The target is an Immunity protein 63 domain-containing protein from Arcobacteraceae: MYEKYKKELSLAKNKLLAIDFFLEKDSDCIATFGNGTTWKIDFNGKWYDNYSYISIRNESSSDNILGQKGVPIWMLIKIFGLDSKDFTTEDKLDFIINHKNKIFDETFQYKRIYDNIRKNIKV

The starting binder is a nanobody: QVQLQESGGGLVQAGGSLRLSCAASGRTIEYSTVGWYRQAPGKEREFVATINYERNTRYADSVKGRFTISRDNAKNTVYLQMNSLKPEDTAVYYCAADASFDDWLNPESESTYDYWGQGTQVTVSS

Predicted starting complex, target first:
């Protein structure tokens, strides 16, 4: 992870202990947290100058977004009926912690809800 | 369908400033990644700046510190504030928007963007 994201990464390491997510991979551009299952939380600093992009994925899912690319945290927040407009990194981490049981549940209808949000955004 | 219309181009002296606007119609671009590209005569089109839903930004090294991208979702518009303009900034400037809302795609790649504006000319005289 780039030097400019070390404060954000330190915050994530501290906060995500509460849900047993630990840093598994730290490259130049991407940090990945896991909890011993197929669930991952990614911090991607590759594409943007000012902070890393956060997403949630499950490596066992057959859905392309959830299983491979990751659900962006802004979209996940919107799935829960909230708006990420003013969220800090800490707010996003607290959101994950506070909703862990629904977020990290394979029966949650990610694909149906995700597709509906994308369809409605096009309006 | 999204239609993008750039405005705000023109002739300006070196060291001057311009603000470009990219107004969208047909549907909201609030959740889109929006980019600015430019093409000088006889050159390939090149990446300038991008902004996503969460207002994360990326700039080409040649414009970093001089240009600022921003968005006003109430007006369905993205802006490029260009300060300290140089003759080498002379180009047609295009805005582009993605339709897939896929933040994992490379925002510097032209293939990321599904809709393109017609362009606005910026000419910087010495």
């Amino acid at each position: 992870m780039y030097e400019k994201y070390k404060k954000e990464l330190s915050l994530a390491k501290n906060k995500l202990l509460a849900i047993d997510f630990f840093l598994e991979k730290d490259s130049d551009c991407i940090a990945t947290f896991g909890n011993g299952t197929t669930w991952k939380i990614d911090f991607n600093g590759k594409w943007y100058d000012n902070y890393s992009y956060i997403s949630i994925r499950n490596e066992s899912s057959s859905d392309n977004i959830l299983g491979q690319k990751g659900v962006p945290i802004w979209m996940l927040i919107k799935i829960f009926g909230l708006d990420s407009k003013d969220f800090t990194t800490e707010d996003k981490l607290d959101f994950i912690i506070n909703h862990k049981n629904k977020i990290f549940d394979e029966t949650f209808q990610y694909k149906r809800i995700y597709d509906n949000i994308r369809k409605n955004i096009k309006v | 369908q999204v239609q993008l219309q750039e405005s705000g181009g023109g002739l300006v002296q070196a060291g001057g400033s311009l603000r470009l606007s990219c107004a969208a119609s047909g549907r909201t671009i609030e959740y889109s990644t929006v980019g600015w590209y430019r093409q000088a005569p006889g050159k390939e089109r090149e990446f300038v700046a991008t902004i996503n839903y969460e207002r994360n930004t990326r700039y080409a090294d040649s414009v970093k510190g001089r240009f600022t991208i921003s968005r006003d979702n109430a007006k369905n518009t993205v802006y490029l504030q260009m300060n300290s303009l140089k003759p080498e900034d002379t180009a047609v400037y295009y805005c582009a928007a993605d339709a897939s809302f896929d933040d994992w795609l490379n925002p510097e790649s032209e293939s990321t963007y599904d809709y393109w504006g017609q362009g606005t000319q910026v000419t910087v005289s010495s």

The site includes an aromatic loop (target Trp47 to Tyr51) and helical surfaces around target Trp74 and Ile121. Numbering is sequential along each chain, and mutations are always the binder's. Each variant is built on and compared with the reference, the best design so far. All structures and outcomes are computed predictions, untested by experiment.

## Variant 1

Asn56 in CDR2 touches target Tyr48 and hydrogen-bonds to Tyr51. Is binding predicted to improve with Asn56Gly?

Result: Yes, greatly, and this becomes the reference. Glycine makes little contact, but binder Asn52 and Glu54 gain contacts with target Tyr51. Extra room or backbone freedom may let the loop settle.

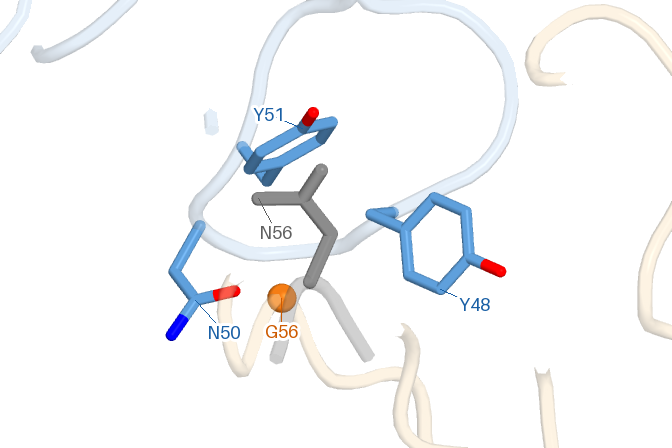
Asn56Gly (old side chain gray, new residue orange) beside target Tyr48, Asn50 and Tyr51 (blue). Throughout, dashed lines are the polar contacts of just the one model drawn; a bond that most other predictions lack is treated as absent in the text.

## Variant 2

In CDR3, Asp103 touches target Tyr53 and Pro72, while binder Asn106 and Pro107 meet target Trp47. What does Asp103Val + Asn106Thr + Pro107Met do to predicted affinity?

Result: It falls. Met107 keeps proline's partners, but Val103 disengages and Thr106 only grazes target Trp47, possibly loosening CDR3.

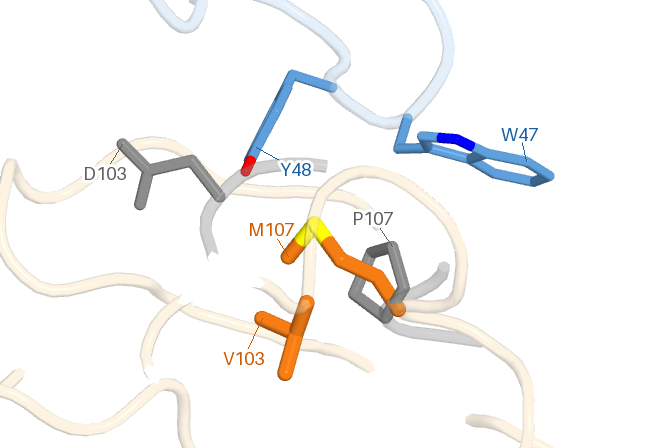
Asp103Val and Pro107Met with target Trp47 and Tyr48, the old binder overlaid on the new pose.

## Variant 3

Ser32 in CDR1 has no stable partner. In CDR3, Phe101 touches target Ile121 and Lys122, and Asp103 touches target Tyr53 and Pro72. Is Ser32Phe + Phe101Leu + Asp103Pro a predicted improvement?

Result: Yes, and all three carry forward. Leu101 meets target Met75 and Arg118, Pro103 keeps aspartate's partners, and Phe32 stays unengaged. Binder Trp104 gains target Asn44 and a bond to Lys69's backbone, suggesting a better-seated CDR3.

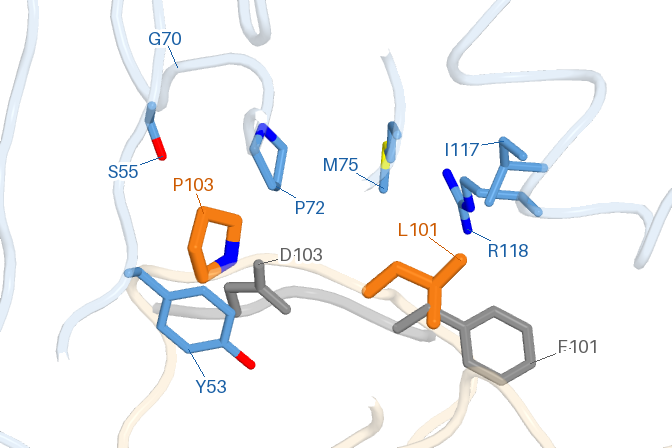
Asp103Pro and Phe101Leu with target Tyr53, Pro72, Met75 and Arg118.

## Variant 4

Thr28 in CDR1 rests against target Lys122. Is tighter binding expected with Thr28Asn?

Result: No, the prediction is far worse, with no reliable placement of the binder. The contacts do not explain so large a loss.

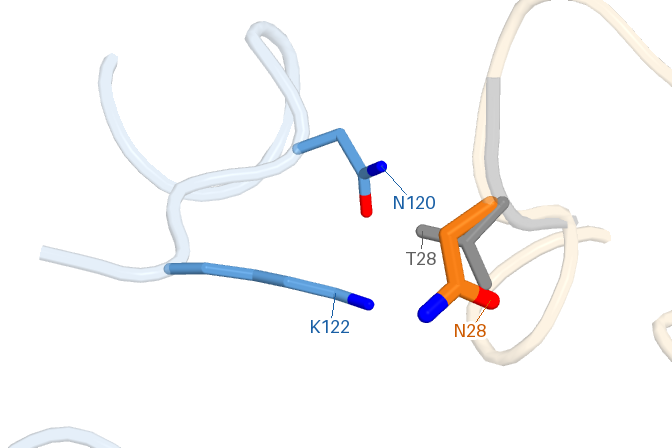
Thr28Asn overlaid on the earlier pose, with target Asn120 and Lys122.

## Variant 5

Arg58 in CDR2 touches target Tyr48 and forms a salt bridge with Asp49. How does Arg58Phe affect computed affinity?

Result: It drops. Phenylalanine touches both residues but cannot pair with the charge, the likely cost. Binder Tyr59 also loses its backbone bond to target Asp49.

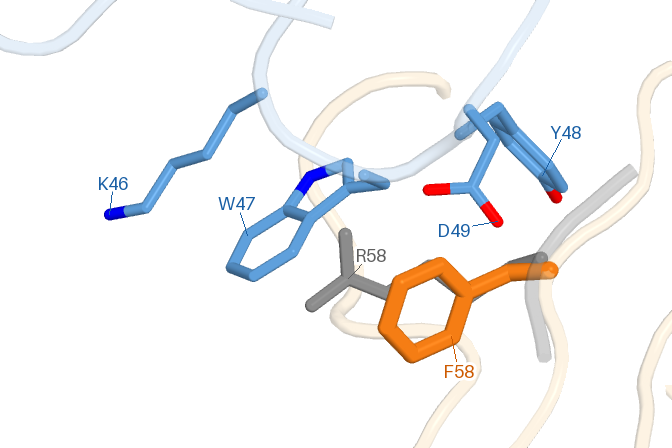
Arg58Phe with target Tyr48 and Asp49.

## Variant 6

Binder Arg27 bonds to target Arg118's backbone, Gly56 skims the aromatic loop, Asp102 pairs with target Lys69, and Asn106 touches target Trp47. Does Arg27Ser + Gly56Phe + Asp102Asn + Asn106Ser improve on the reference?

Result: No, it is a large predicted step backward, with no dependable binding arrangement. Crowding at binder position 56 is plausible, but no mutation is isolated.

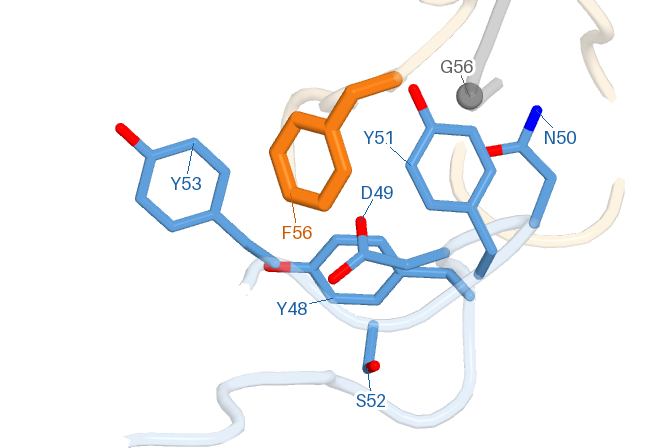
Gly56Phe with target Tyr48, Asn50 and Tyr51.

## Variant 7

Binder Arg55 grazes target Asn50, Ser100's backbone bonds to target Tyr114, and Pro103 touches target Tyr53 and Pro72. Binder Trp104 reaches target Ile30, Asp42, Asn44 and Lys69. Does Arg55Ser + Ser100Arg + Pro103Leu + Trp104Pro strengthen modelled binding?

Result: No, it weakens. Arg100's backbone bonds to target Arg118 and Leu103 adds target Trp74, but Pro104 touches only target Trp47 and Tyr53. Losing tryptophan's broad surface and hydrogen bonds may outweigh the gains.

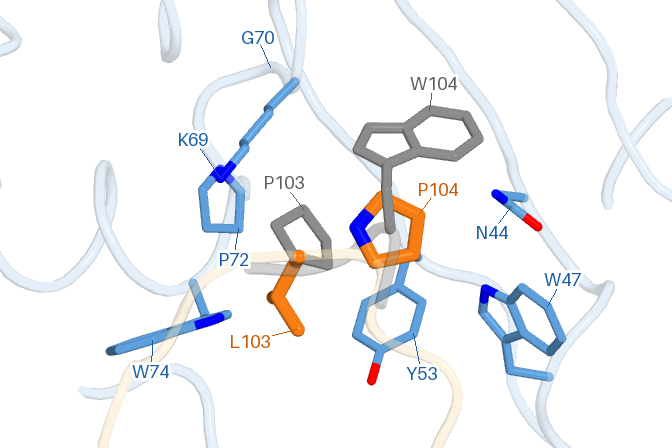
Trp104Pro and Pro103Leu with target Asn44, Trp47, Tyr53, Lys69 and Trp74.

## Variant 8

Binder Asn52 lies against target Tyr48 and Tyr51, Ser100 bonds to target Tyr114, and Asn106 touches target Trp47. What does Asn52Pro + Ser100Gly + Asn106Ser do to predicted affinity?

Result: It falls sharply, and no trustworthy complex emerges. Proline and glycine could disturb CDR2 and CDR3, though the effects cannot be separated.

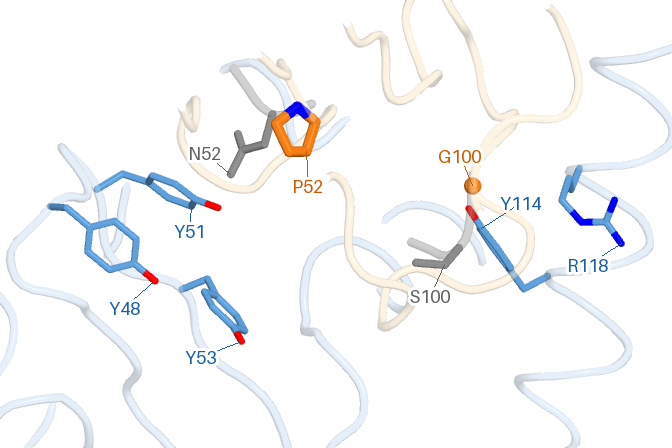
Asn52Pro and Ser100Gly with target Tyr48, Tyr51, Tyr114 and Arg118.

## Variant 9

Binder Arg27 bonds to target Arg118's backbone, and binder Tyr53 contacts target Trp74 and Asp83. Arg58 pairs with target Asp49, while Glu110 lacks a lasting contact. Is Arg27Asn + Tyr53Asn + Arg58Lys + Glu110Pro a predicted improvement?

Result: Yes, and it becomes the reference. Asn27 touches target Ile121 and Lys122 and bonds to their backbones. Asn53 retains target Trp74, Lys58 preserves the salt bridge, and Pro110 stays unengaged. Better CDR1 anchoring may contribute, but the credit belongs to the set.

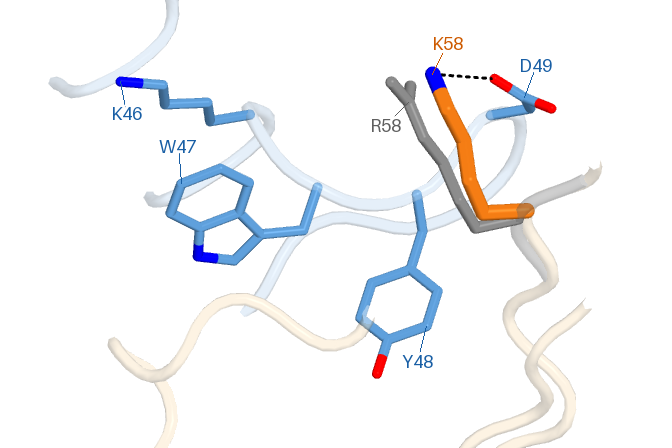
Arg58Lys with target Tyr48 and Asp49.

## Variant 10

Gly56 lightly brushes target Tyr48, Asn50 and Tyr51. Is binding predicted to improve with Gly56Met?

Result: No, it is far worse, and the binder cannot be placed reliably. A long side chain probably does not fit here.

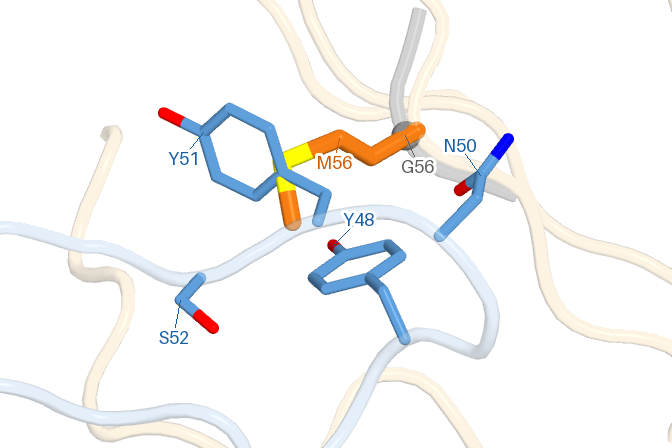
Gly56Met overlaid on the earlier pose, with target Tyr48, Asn50 and Tyr51.

## Variant 11

Glu54 in CDR2 hydrogen-bonds to target Tyr51 and Ser84, touches Trp74 and pairs with Lys92. How does Glu54Gly affect computed affinity?

Result: It drops steeply, leaving the pose uncertain. Removing the carboxylate likely dismantles a polar anchor.

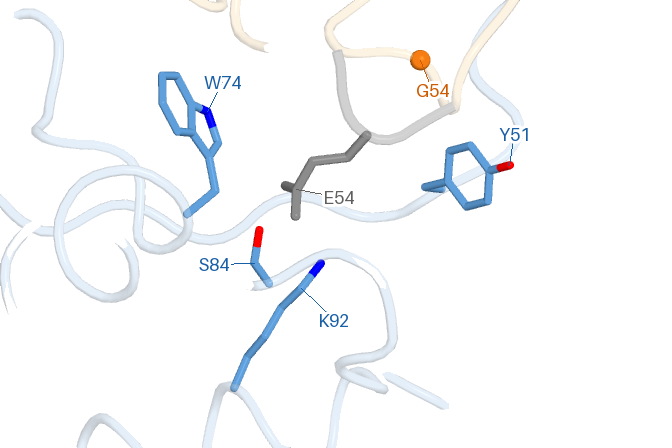
Glu54Gly with target Tyr51, Trp74, Ser84 and Lys92.

## Variant 12

Phe32 now touches target Ile121. Does Phe32Ala improve on the reference?

Result: No, predicted binding is on par, and Phe32 stays. Alanine loses the contact, but binder Ala99 meets target Ile121 and binder Asn27 bonds to target Asn120's backbone, perhaps compensating.

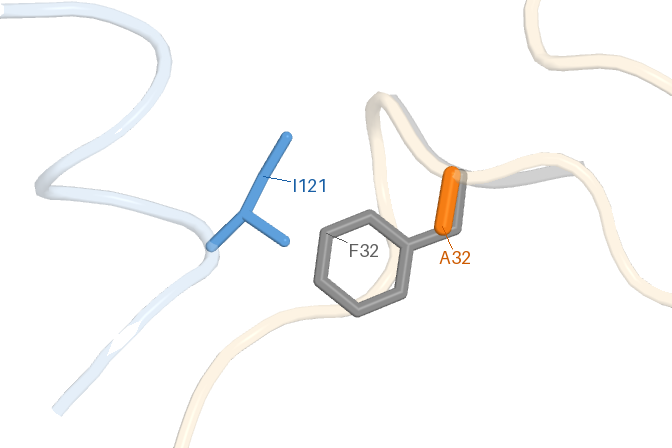
Phe32Ala with target Ile121.

## Variant 13

Gly56 sits beside the target's aromatic loop, scarcely contacting it. Is tighter binding expected with Gly56Pro?

Result: No, the prediction is far worse, without a convincing pose. Proline's ring may deny CDR2 the space or backbone angles that glycine allows.

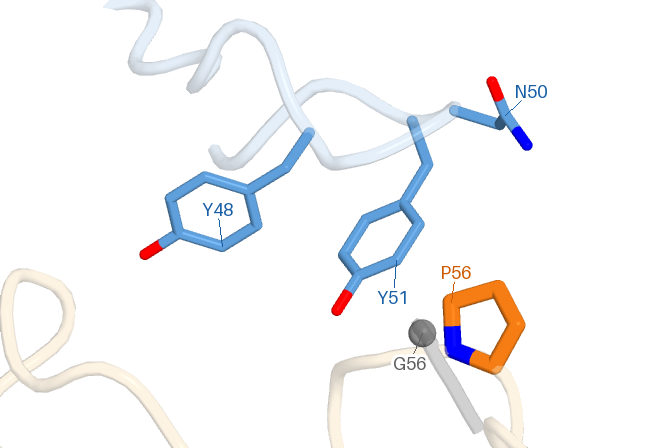
Gly56Pro with target Tyr48, Asn50 and Tyr51.

## Variant 14

Binder Asn27 bonds to target Ile121 and Lys122, Tyr59 grazes target Asp49, and Asp102 touches target Lys69. What does Asn27Asp + Tyr59Phe + Asp102Tyr do to predicted affinity?

Result: It falls. Asp27 bonds to the backbones of target Lys122 and Val123, Phe59's backbone bonds to target Asp49, and Tyr102 reaches target Ile65 and Tyr114. However, binder Glu54, Pro103 and Trp104 lose contacts, which may matter more.

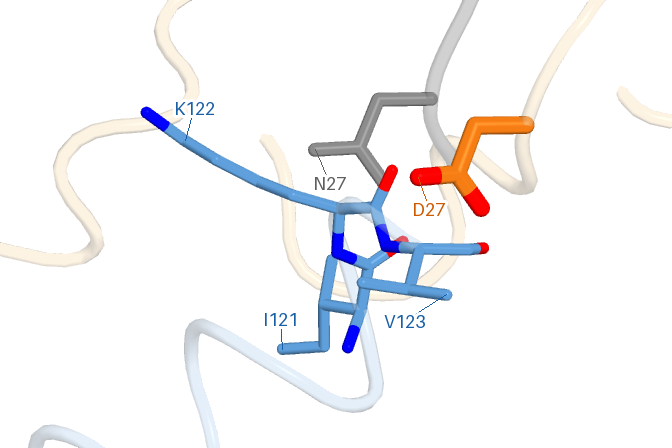
Asn27Asp with target Ile121, Lys122 and Val123.

## Variant 15

Binder Lys58 pairs with target Asp49, Leu101 touches target Met75, Tyr114 and Arg118, and Pro107 rests on target Trp47 and Tyr48. Is Lys58Leu + Leu101Glu + Pro107Phe a predicted improvement?

Result: No, it is a large step backward. Glu101 gains a salt bridge with target Arg118, but Leu58 forfeits the one with target Asp49 and Phe107 merely brushes target Tyr48. A weaker hold on the aromatic loop is a likely cause.

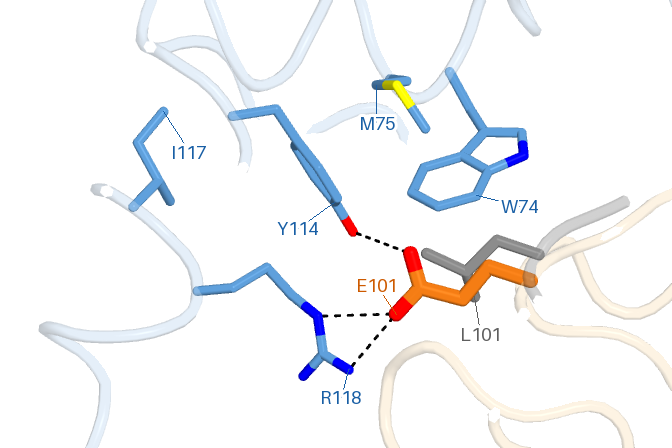
Leu101Glu with target Trp74, Met75, Tyr114 and Arg118.

## The final design

Variant 9 is the overall best, predicted to bind far better than the start: QVQLQESGGGLVQAGGSLRLSCAASGNTIEYFTVGWYRQAPGKEREFVATINNERGTKYADSVKGRFTISRDNAKNTVYLQMNSLKPEDTAVYYCAADASLDPWLNPESPSTYDYWGQGTQVTVSS

It carries Arg27Asn + Ser32Phe + Tyr53Asn + Asn56Gly + Arg58Lys + Phe101Leu + Asp103Pro + Glu110Pro.

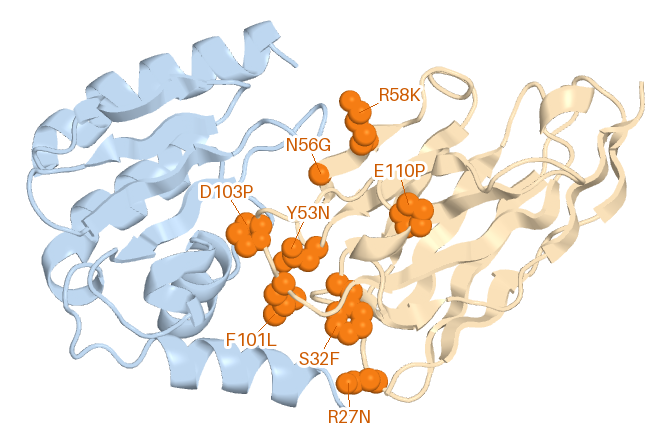
The final complex, target pale blue and binder pale orange, with changed side chains as orange spheres.

## What this target wants

The predictions most clearly favor three CDR2 features: glycine at 56 beside the aromatic loop, glutamate at 54 facing target Lys92, and a positive charge at 58 facing target Asp49. In CDR1, they prefer threonine to asparagine at 28, while 32 accepts phenylalanine or alanine.

With less certainty, because these positions changed in groups, they favor Asn27 for backbone hydrogen bonds, and Leu101, Pro103, Trp104 and Pro107 for largely nonpolar packing by CDR3.

They disfavor bulk or proline at 56, stripping the charged side chains from 54 or 58, and gaining new contacts at the expense of these anchors.